# Reshaping a minibinder against 7,8-dihydroneopterin aldolase

The starting design is a 64-residue minibinder that lays two helices against a largely helical patch of 7,8-dihydroneopterin aldolase from Acetobacteraceae.

Target sequence: MGAGARPDGHGRMMYAPDAERGRRVVFLRGLELMARLGIHPHEKAAPQRIRLDVELLVRDEAAPAGVGPDDFRRVVDYQRLVELARAVVATGHVLLVETLAERIAAAALQDARVERARVTVEKPEAFSDVSAVGVVVERRRQENDLAGGSANFPP

Starting binder: MTRRERIEAEIVNDRRTVRALKLLIRVIYANGGPKTPIERLLNRGAKKNIKLLKKEIKRKERRL

Computed backbone of the complex, before any changes:
Amino acid sequence: MGAGARPDGHGRMMYAPDAERGRRVVFLRGLELMARLGIHPHEKAAPQRIRLDVELLVRDEAAPAGVGPDDFRRVVDYQRLVELARAVVATGHVLLVETLAERIAAAALQDARVERARVTVEKPEAFSDVSAVGVVVERRRQENDLAGGSANFPP
Amino acid sequence: MTRRERIEAEIVNDRRTVRALKLLIRVIYANGGPKTPIERLLNRGAKKNIKLLKKEIKRKERRL
């Protein structure tokens, strides 16, 4: 029976959690920001509204053994993820929406517990008769990245 | 929303953005500093925009 397949894209979770393998999904959805983005003259003249979704597949080594400790250091801090996304958008004008999405994904991967980062950037103001256009990008932690990858998002 | 309330909200948002930009810099340096072209660009952009926003905050505070 063909499921009513939902396409990969914004508004749906791509990653699946797996407590036995020590994997969780951390996300933000629908973060609206004003961004300096685009190649057209009107886009260079003024910021435009964008909408961000970020989805992270993260390691949680305690999860296979059970519920685990109630300790915020154990988890990726989604408040800091929001702040990091805001910061990347605020670093200046970006020509391509793909580039912005890639930079947010790269920033999220700086926390060693993040194995994959999927970033959606939408431009809801691009066409009056389209609810939004945009891109989805994904970045994965490389197998040969820094040994132990020790940095968490700092306080 | 009154004019004063609007300016105050802008200042709050600008300060939040400064804190976020400082976090980005700390994350980059926690990983050993800006090593890649992307990290170097983000670090420079963050520092530049912190300076600009601090000036904007002072300007807006004078208008209250």

The binder's first helix supplies most of the packing. Its A20, L21 and L24 gather around the target's A87, while its L23 and V27 reach P154 in the target's tail. The binder's N31 and, from the second helix, E39 both hydrogen-bond to the target's Q110.

All structures and outcomes here are computed rather than measured, with each effect drawn from a comparison of predicted interfaces. Each variant is built on the best design so far, the incumbent, and judged against it.

## A20V, L21W and E39V

What happens when all three positions become more hydrophobic? The variant ranks lower than the start. Originally, the binder's A20 sits against the target's E83, R86 and A87, L21 covers A87 and A90, and E39 bonds to Q110. The swaps add bulk on the first helix and remove a polar group on the second, but no reliable pose emerges to show which matters.

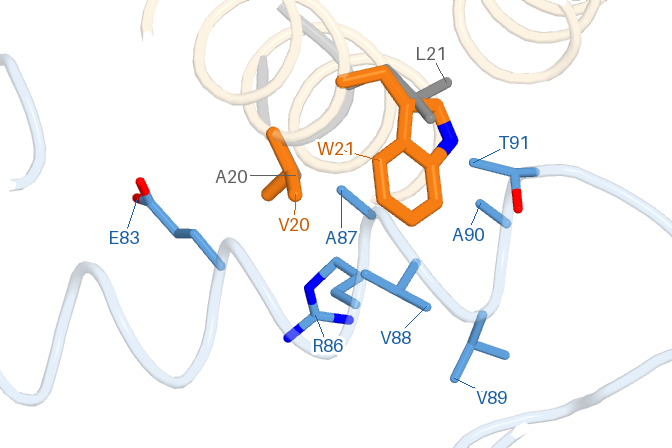
L21W and A20V laid onto the earlier pose near the target's E83, R86, A87 and A90, with old side chains gray, new ones orange and target residues blue. These views use one predicted model apiece and draw its polar contacts as dashes; the description keeps to bonds found in a majority of the models.

## E39I, G45Q and A46F

How does the second helix take these swaps? Together they are predicted to be harmful. Isoleucine cannot keep E39's hydrogen bond to the target's Q110, and G45 and A46, which only graze the target's T91, become much larger. Crowding is possible, though the variant's placement is too uncertain to tell.

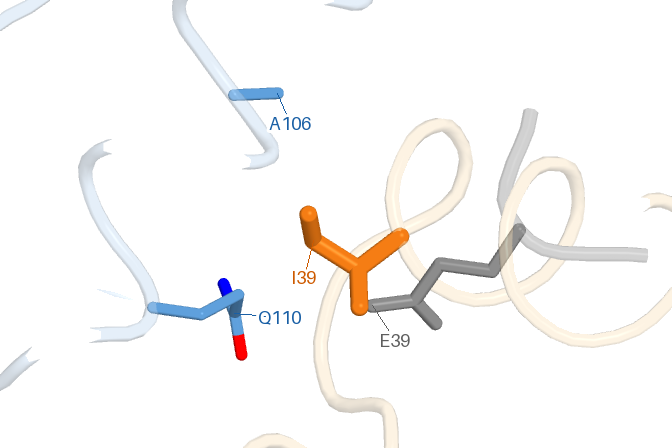
E39I beside the target's A106 and Q110.

## N31F

Can an aromatic ring stand in for the amide at position 31? The swap is predicted to diminish binding. The binder's N31 hydrogen-bonds to both the backbone and side chain of the target's Q110. Phenylalanine can do neither, which may be why the variant finds no convincing seat.

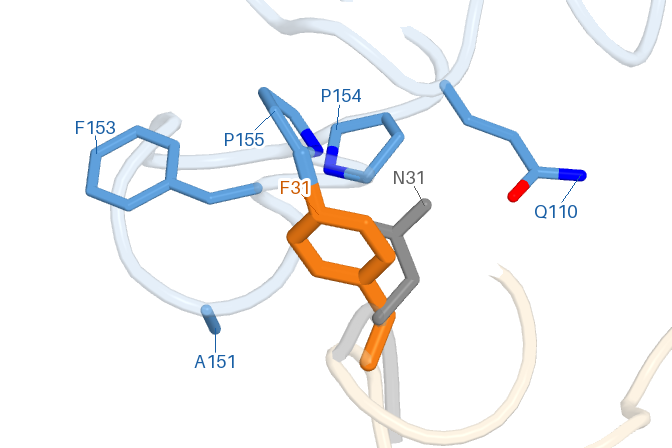
N31F with the target's Q110, A151, F153, P154 and P155.

## V27I

Does an extra carbon at position 27 matter? It is predicted to be harmless but no real gain, so valine stays. Both side chains nestle against the target's Q110, F153 and P154. Elsewhere, the binder's I38 picks up contact with the target's R103 while its R26 loses a backbone bond to the target's P155, changes that may offset each other.

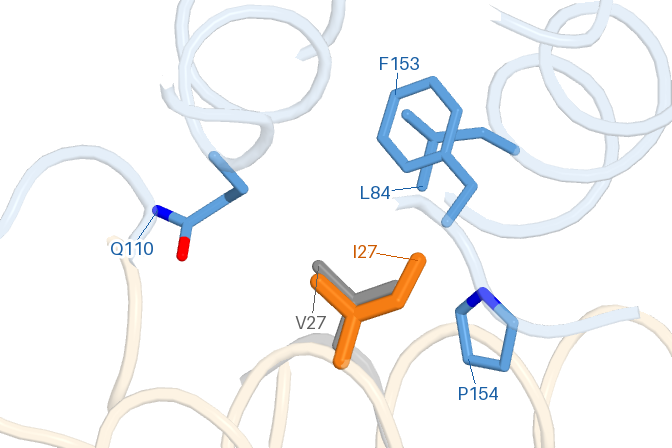
V27I among the target's L84, Q110, F153 and P154.

## T2S, A20T and G45Y

What comes of changing a loop and both helices at once? This variant scores below the incumbent. The binder's T2, in the loop, has no lasting contact, whereas A20 lies against the target helix and G45 skims the target's T91. Enlarging the latter two seems the likelier problem, but the new contacts cannot be read reliably.

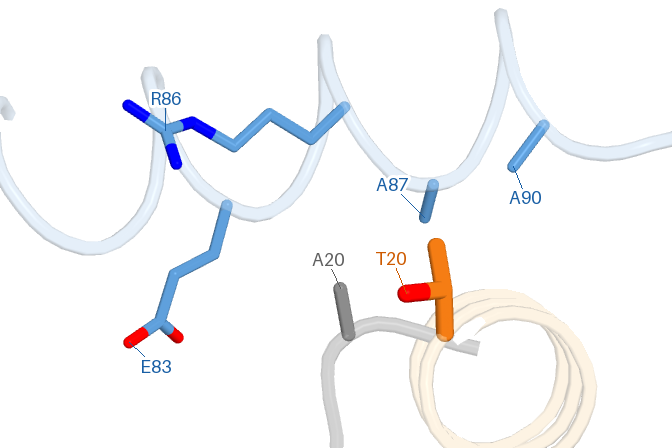
A20T near the target's E83, R86, A87 and A90.

## L21F

How does phenylalanine compare with leucine at position 21? It ranks lower, and its binding pose is uncertain. The binder's L21 rests on the target's A87 and A90. Alanines offer a shallow surface close to the backbone, which may suit a branched side chain better than a broad, rigid ring.

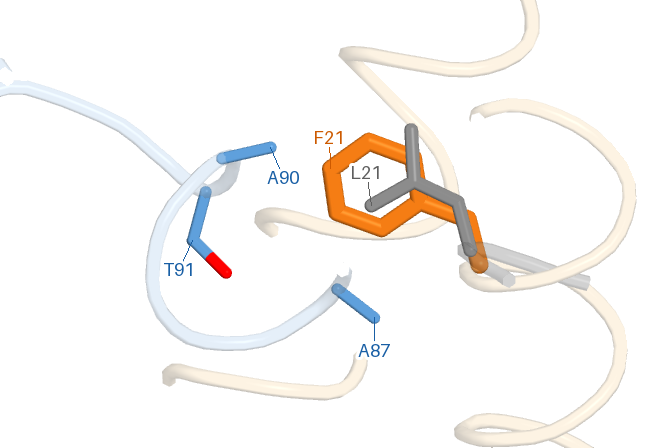
L21F facing the target's A87, A90 and T91.

## L23E

What does a negative charge do at position 23? It is predicted to be harmful. The binder's L23 leans on the target's R80 and P154. Glutamate could in principle pair with that arginine, but no dependable pose supports the idea. Arginine also has a hydrocarbon stem, and nonpolar packing may be what counts here.

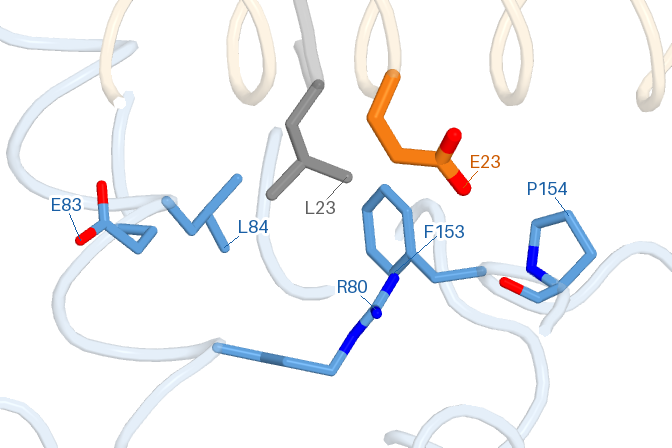
L23E near the target's R80, E83, L84 and P154.

## A20T, R26D and A46L

How do two larger side chains and a charge reversal fare? The combination ranks lower, with no clear docking arrangement. Aspartate cannot donate the hydrogen bond that the binder's R26 gives to the backbone of the target's P155. The other swaps add bulk near the target's A87 and T91, so the blame cannot be assigned.

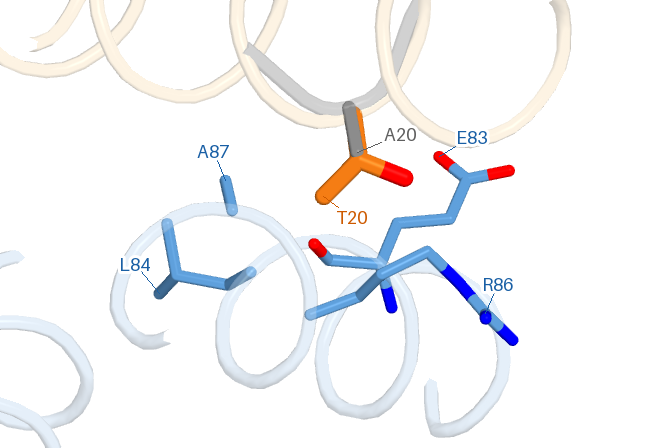
A20T laid onto the earlier pose beside the target's E83, L84, R86 and A87.

## L21Y

What about tyrosine at position 21? The swap is predicted to diminish binding, leaving the start as the incumbent. Leucine's fit over the target's A87 and A90 gives way to an unresolved pose. Since phenylalanine also loses, the ring is a likelier cause than the hydroxyl.

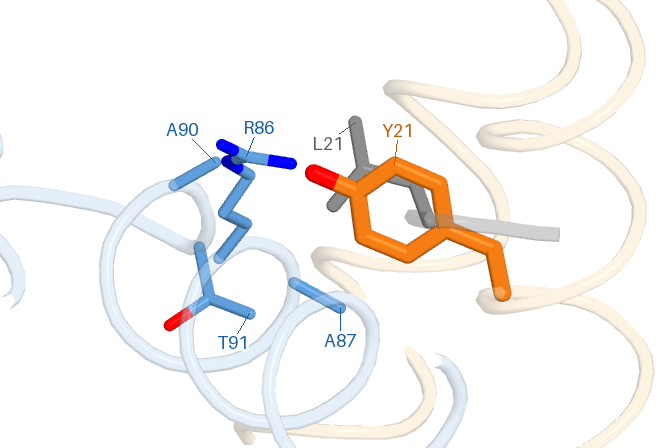
L21Y with the target's R86, A87, A90 and T91.

## L42K

Can lysine take leucine's place on the second helix? The variant scores below the incumbent. The binder's L42 sits against the target's T91, and lysine would bring a charge that is costly to shield from water. That is an inference, since the variant cannot be placed with confidence.

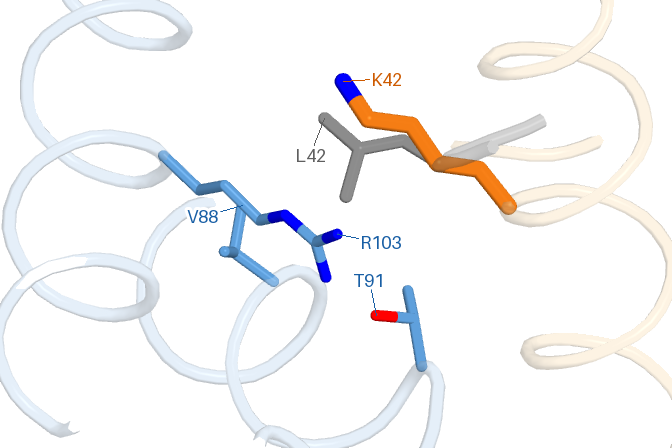
L42K near the target's V88, T91 and R103.

## I28T

What does a smaller, polar residue do at position 28? It is predicted to be helpful, and this variant becomes the incumbent. On the first helix, I28 only brushes the target's Q110, whereas threonine hydrogen-bonds to it.

The new bond may contribute, but it comes with losses. The binder's N31 and E39 give up their bonds to the Q110 side chain, and its R26 lets go of the target's P155, so the contacts alone do not fully explain the gain.

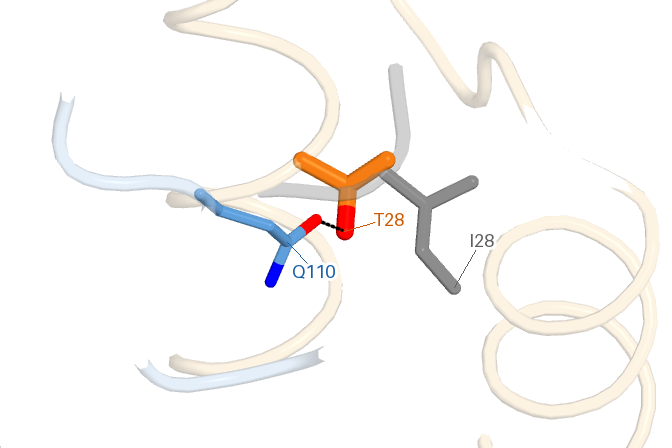
I28T beside the target's Q110.

## L21Y alongside T28

Does tyrosine behave differently with T28 in place? It ranks far below the new incumbent. Once more, leucine's packing on the target's A87 and A90 is exchanged for an ill-defined pose. Losing in both backgrounds suggests a local mismatch in shape.

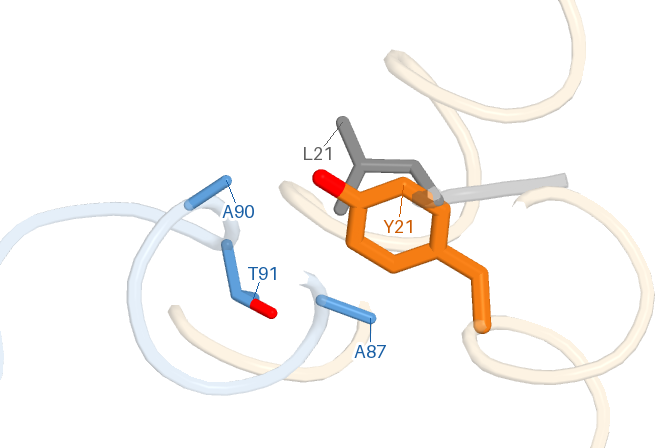
L21Y facing the target's A87, A90 and T91.

## L41F

How does a ring fare at position 41? The swap is predicted to be harmful. On the second helix, L41 now makes only glancing contact with the target's R103, while phenylalanine settles against it. The contacts do not explain the drop, a reminder that closer packing need not improve a design.

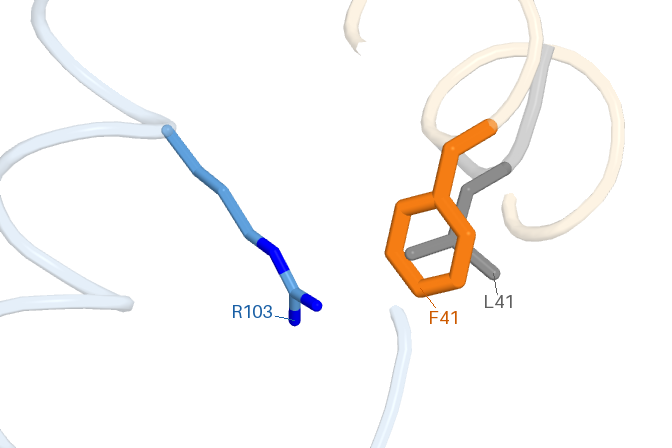
L41F next to the target's R103.

## N13E, E39M and L41E

What follows from adding two glutamates and replacing another with methionine? The trio is predicted to boost binding, and all three swaps are carried forward. The binder's E39 rests on the target's Q110, and methionine extends that contact to A106, as suits a flexible, nonpolar chain.

Position 13 still has no stable contact, and position 41 still only skims the target's R103. Meanwhile the binder's I38 comes to rest on R103, and its T28 loses the bond to Q110. Methionine is a plausible contributor, but no variant isolates it.

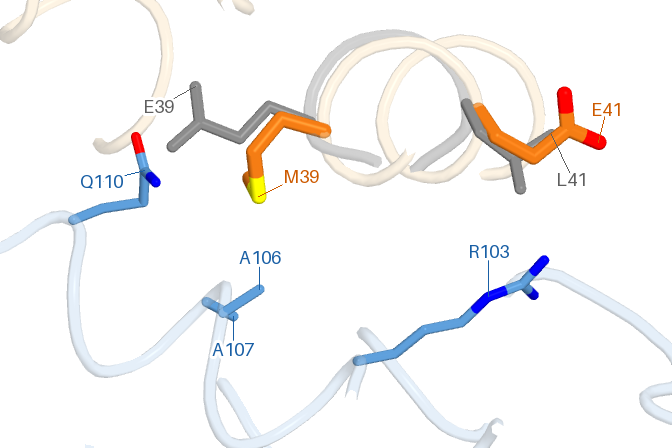
E39M and L41E with the target's R103, A106, A107 and Q110.

## V27A

What if position 27 shrinks? The variant scores far below the incumbent. Valine presses against the target's L84 and Q110, while alanine hardly reaches Q110. The binder's L23 and L24 also lose their respective contacts with the target's E83 and L84. Its N49 gains a backbone bond to the target's A90, apparently too little to make up for the loosened packing.

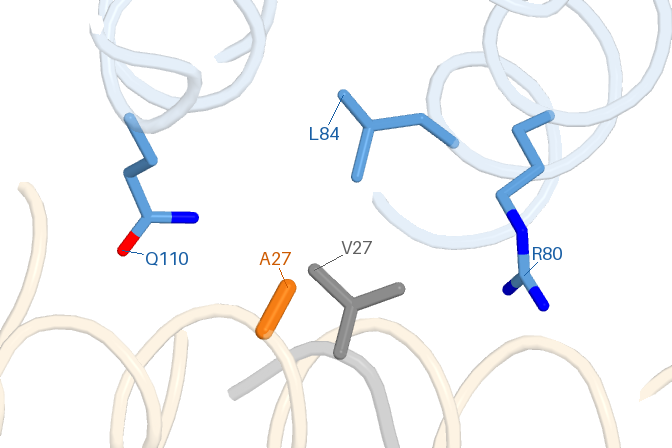
V27A near the target's R80, L84 and Q110.

## N49D

Are amide and acid interchangeable at position 49? Aspartate is predicted to diminish binding sharply, and yields no trustworthy pose. In the incumbent, N49 on the second helix hydrogen-bonds to the backbone of the target's T91. Aspartate has a similar shape but cannot donate a hydrogen bond, and its charge may sit poorly near the carbonyls at the end of the target helix.

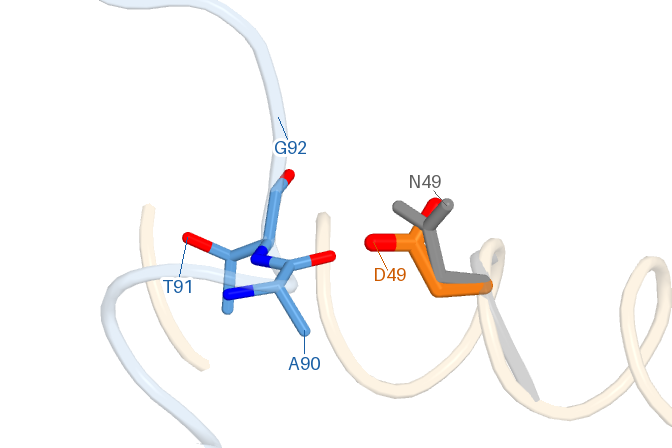
N49D laid onto the earlier pose near the target's A90, T91 and G92.

## I38V

Does trimming a carbon from position 38 make a difference? The variant ranks higher and takes over as the incumbent. Both isoleucine and valine lie against the target's R103, so the contacts offer no clear reason. The shorter side chain may simply fit more comfortably.

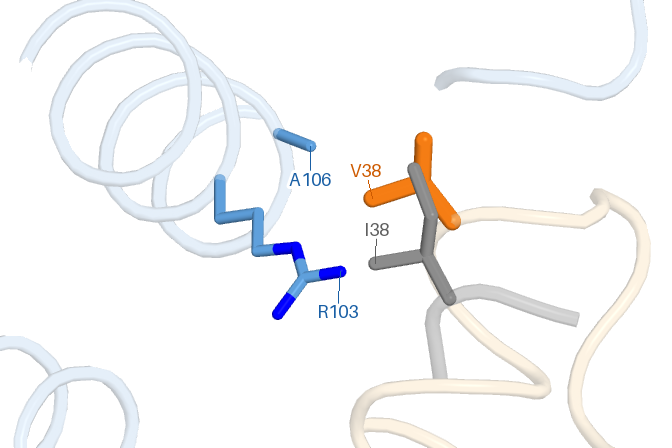
I38V beside the target's R103 and A106.

## A20V, L21F and V27T

How does the first helix respond to this set? It is predicted to be very harmful, and the incumbent stays. Valine at position 20 adds the target's R86 to its contact with A87, and phenylalanine keeps leucine's partners, A87, A90 and T91. Threonine at 27 retains the target's L84 and bonds to R80, but leaves Q110, F153 and P154.

The binder's T28 regains its bond to Q110. Its N31, though now resting on Q110, loses backbone bonds to the target's Q110 and A151 and contact with G149. A poorer hold on the tail may explain the result, but no single swap can be blamed.

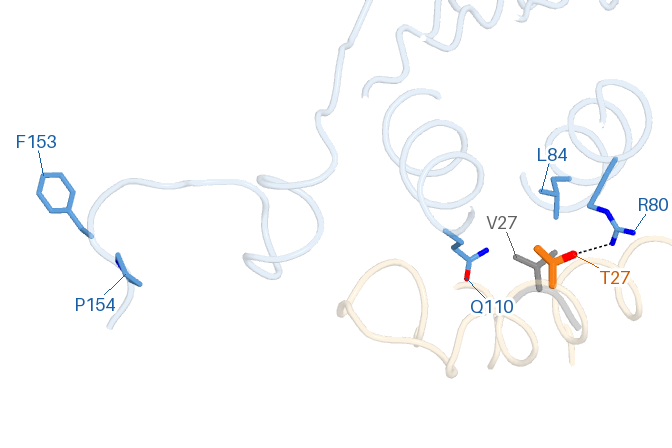
V27T among the target's R80, L84, Q110, F153 and P154.

## The design with N13E, I28T, I38V, E39M and L41E

The best design carries these five swaps, ranks far higher than the start and has a confidently predicted interface.

Final binder: MTRRERIEAEIVEDRRTVRALKLLIRVTYANGGPKTPVMRELNRGAKKNIKLLKKEIKRKERRL

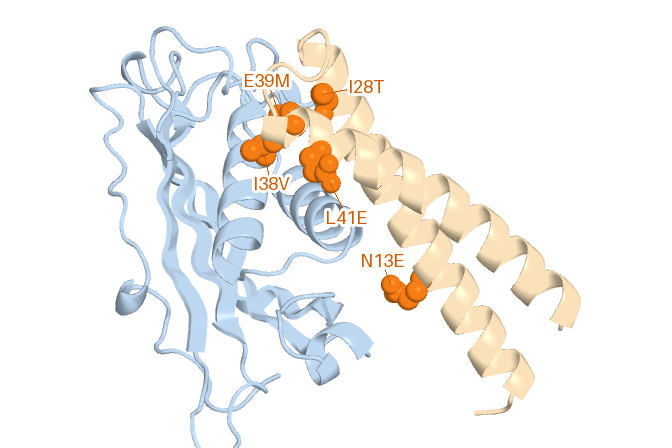
The whole final complex, with the target pale blue, the binder pale orange and side chains that differ from the start shown as orange spheres.

## What this target wants from a binder

The predictions favor a compact aliphatic face on the binder's first helix, with A20, L21, L23 and L24 covering the target from R80 to T91. Position 27 suits valine or isoleucine, bridging the target's Q110 and its tail. Threonine is preferred to isoleucine at 28, although its hydrogen bond does not persist in the final design.

On the second helix, the favored arrangement has V38 on the target's R103, M39 on A106 and Q110, and L42 among V88, T91 and R103, with methionine supported only as part of a group. The binder's asparagines secure the edges by bonding to the target's backbone: N31 to Q110, S150 and A151, and N49 to T91.

The predictions argue against aromatic rings at binder positions 21, 31 and 41, glutamate at 23, lysine at 42, and especially alanine at 27 or aspartate at 49. Larger residues at 20, 45 and 46 appear only in losing combinations, so keeping them small is a cautious choice that remains untested one position at a time.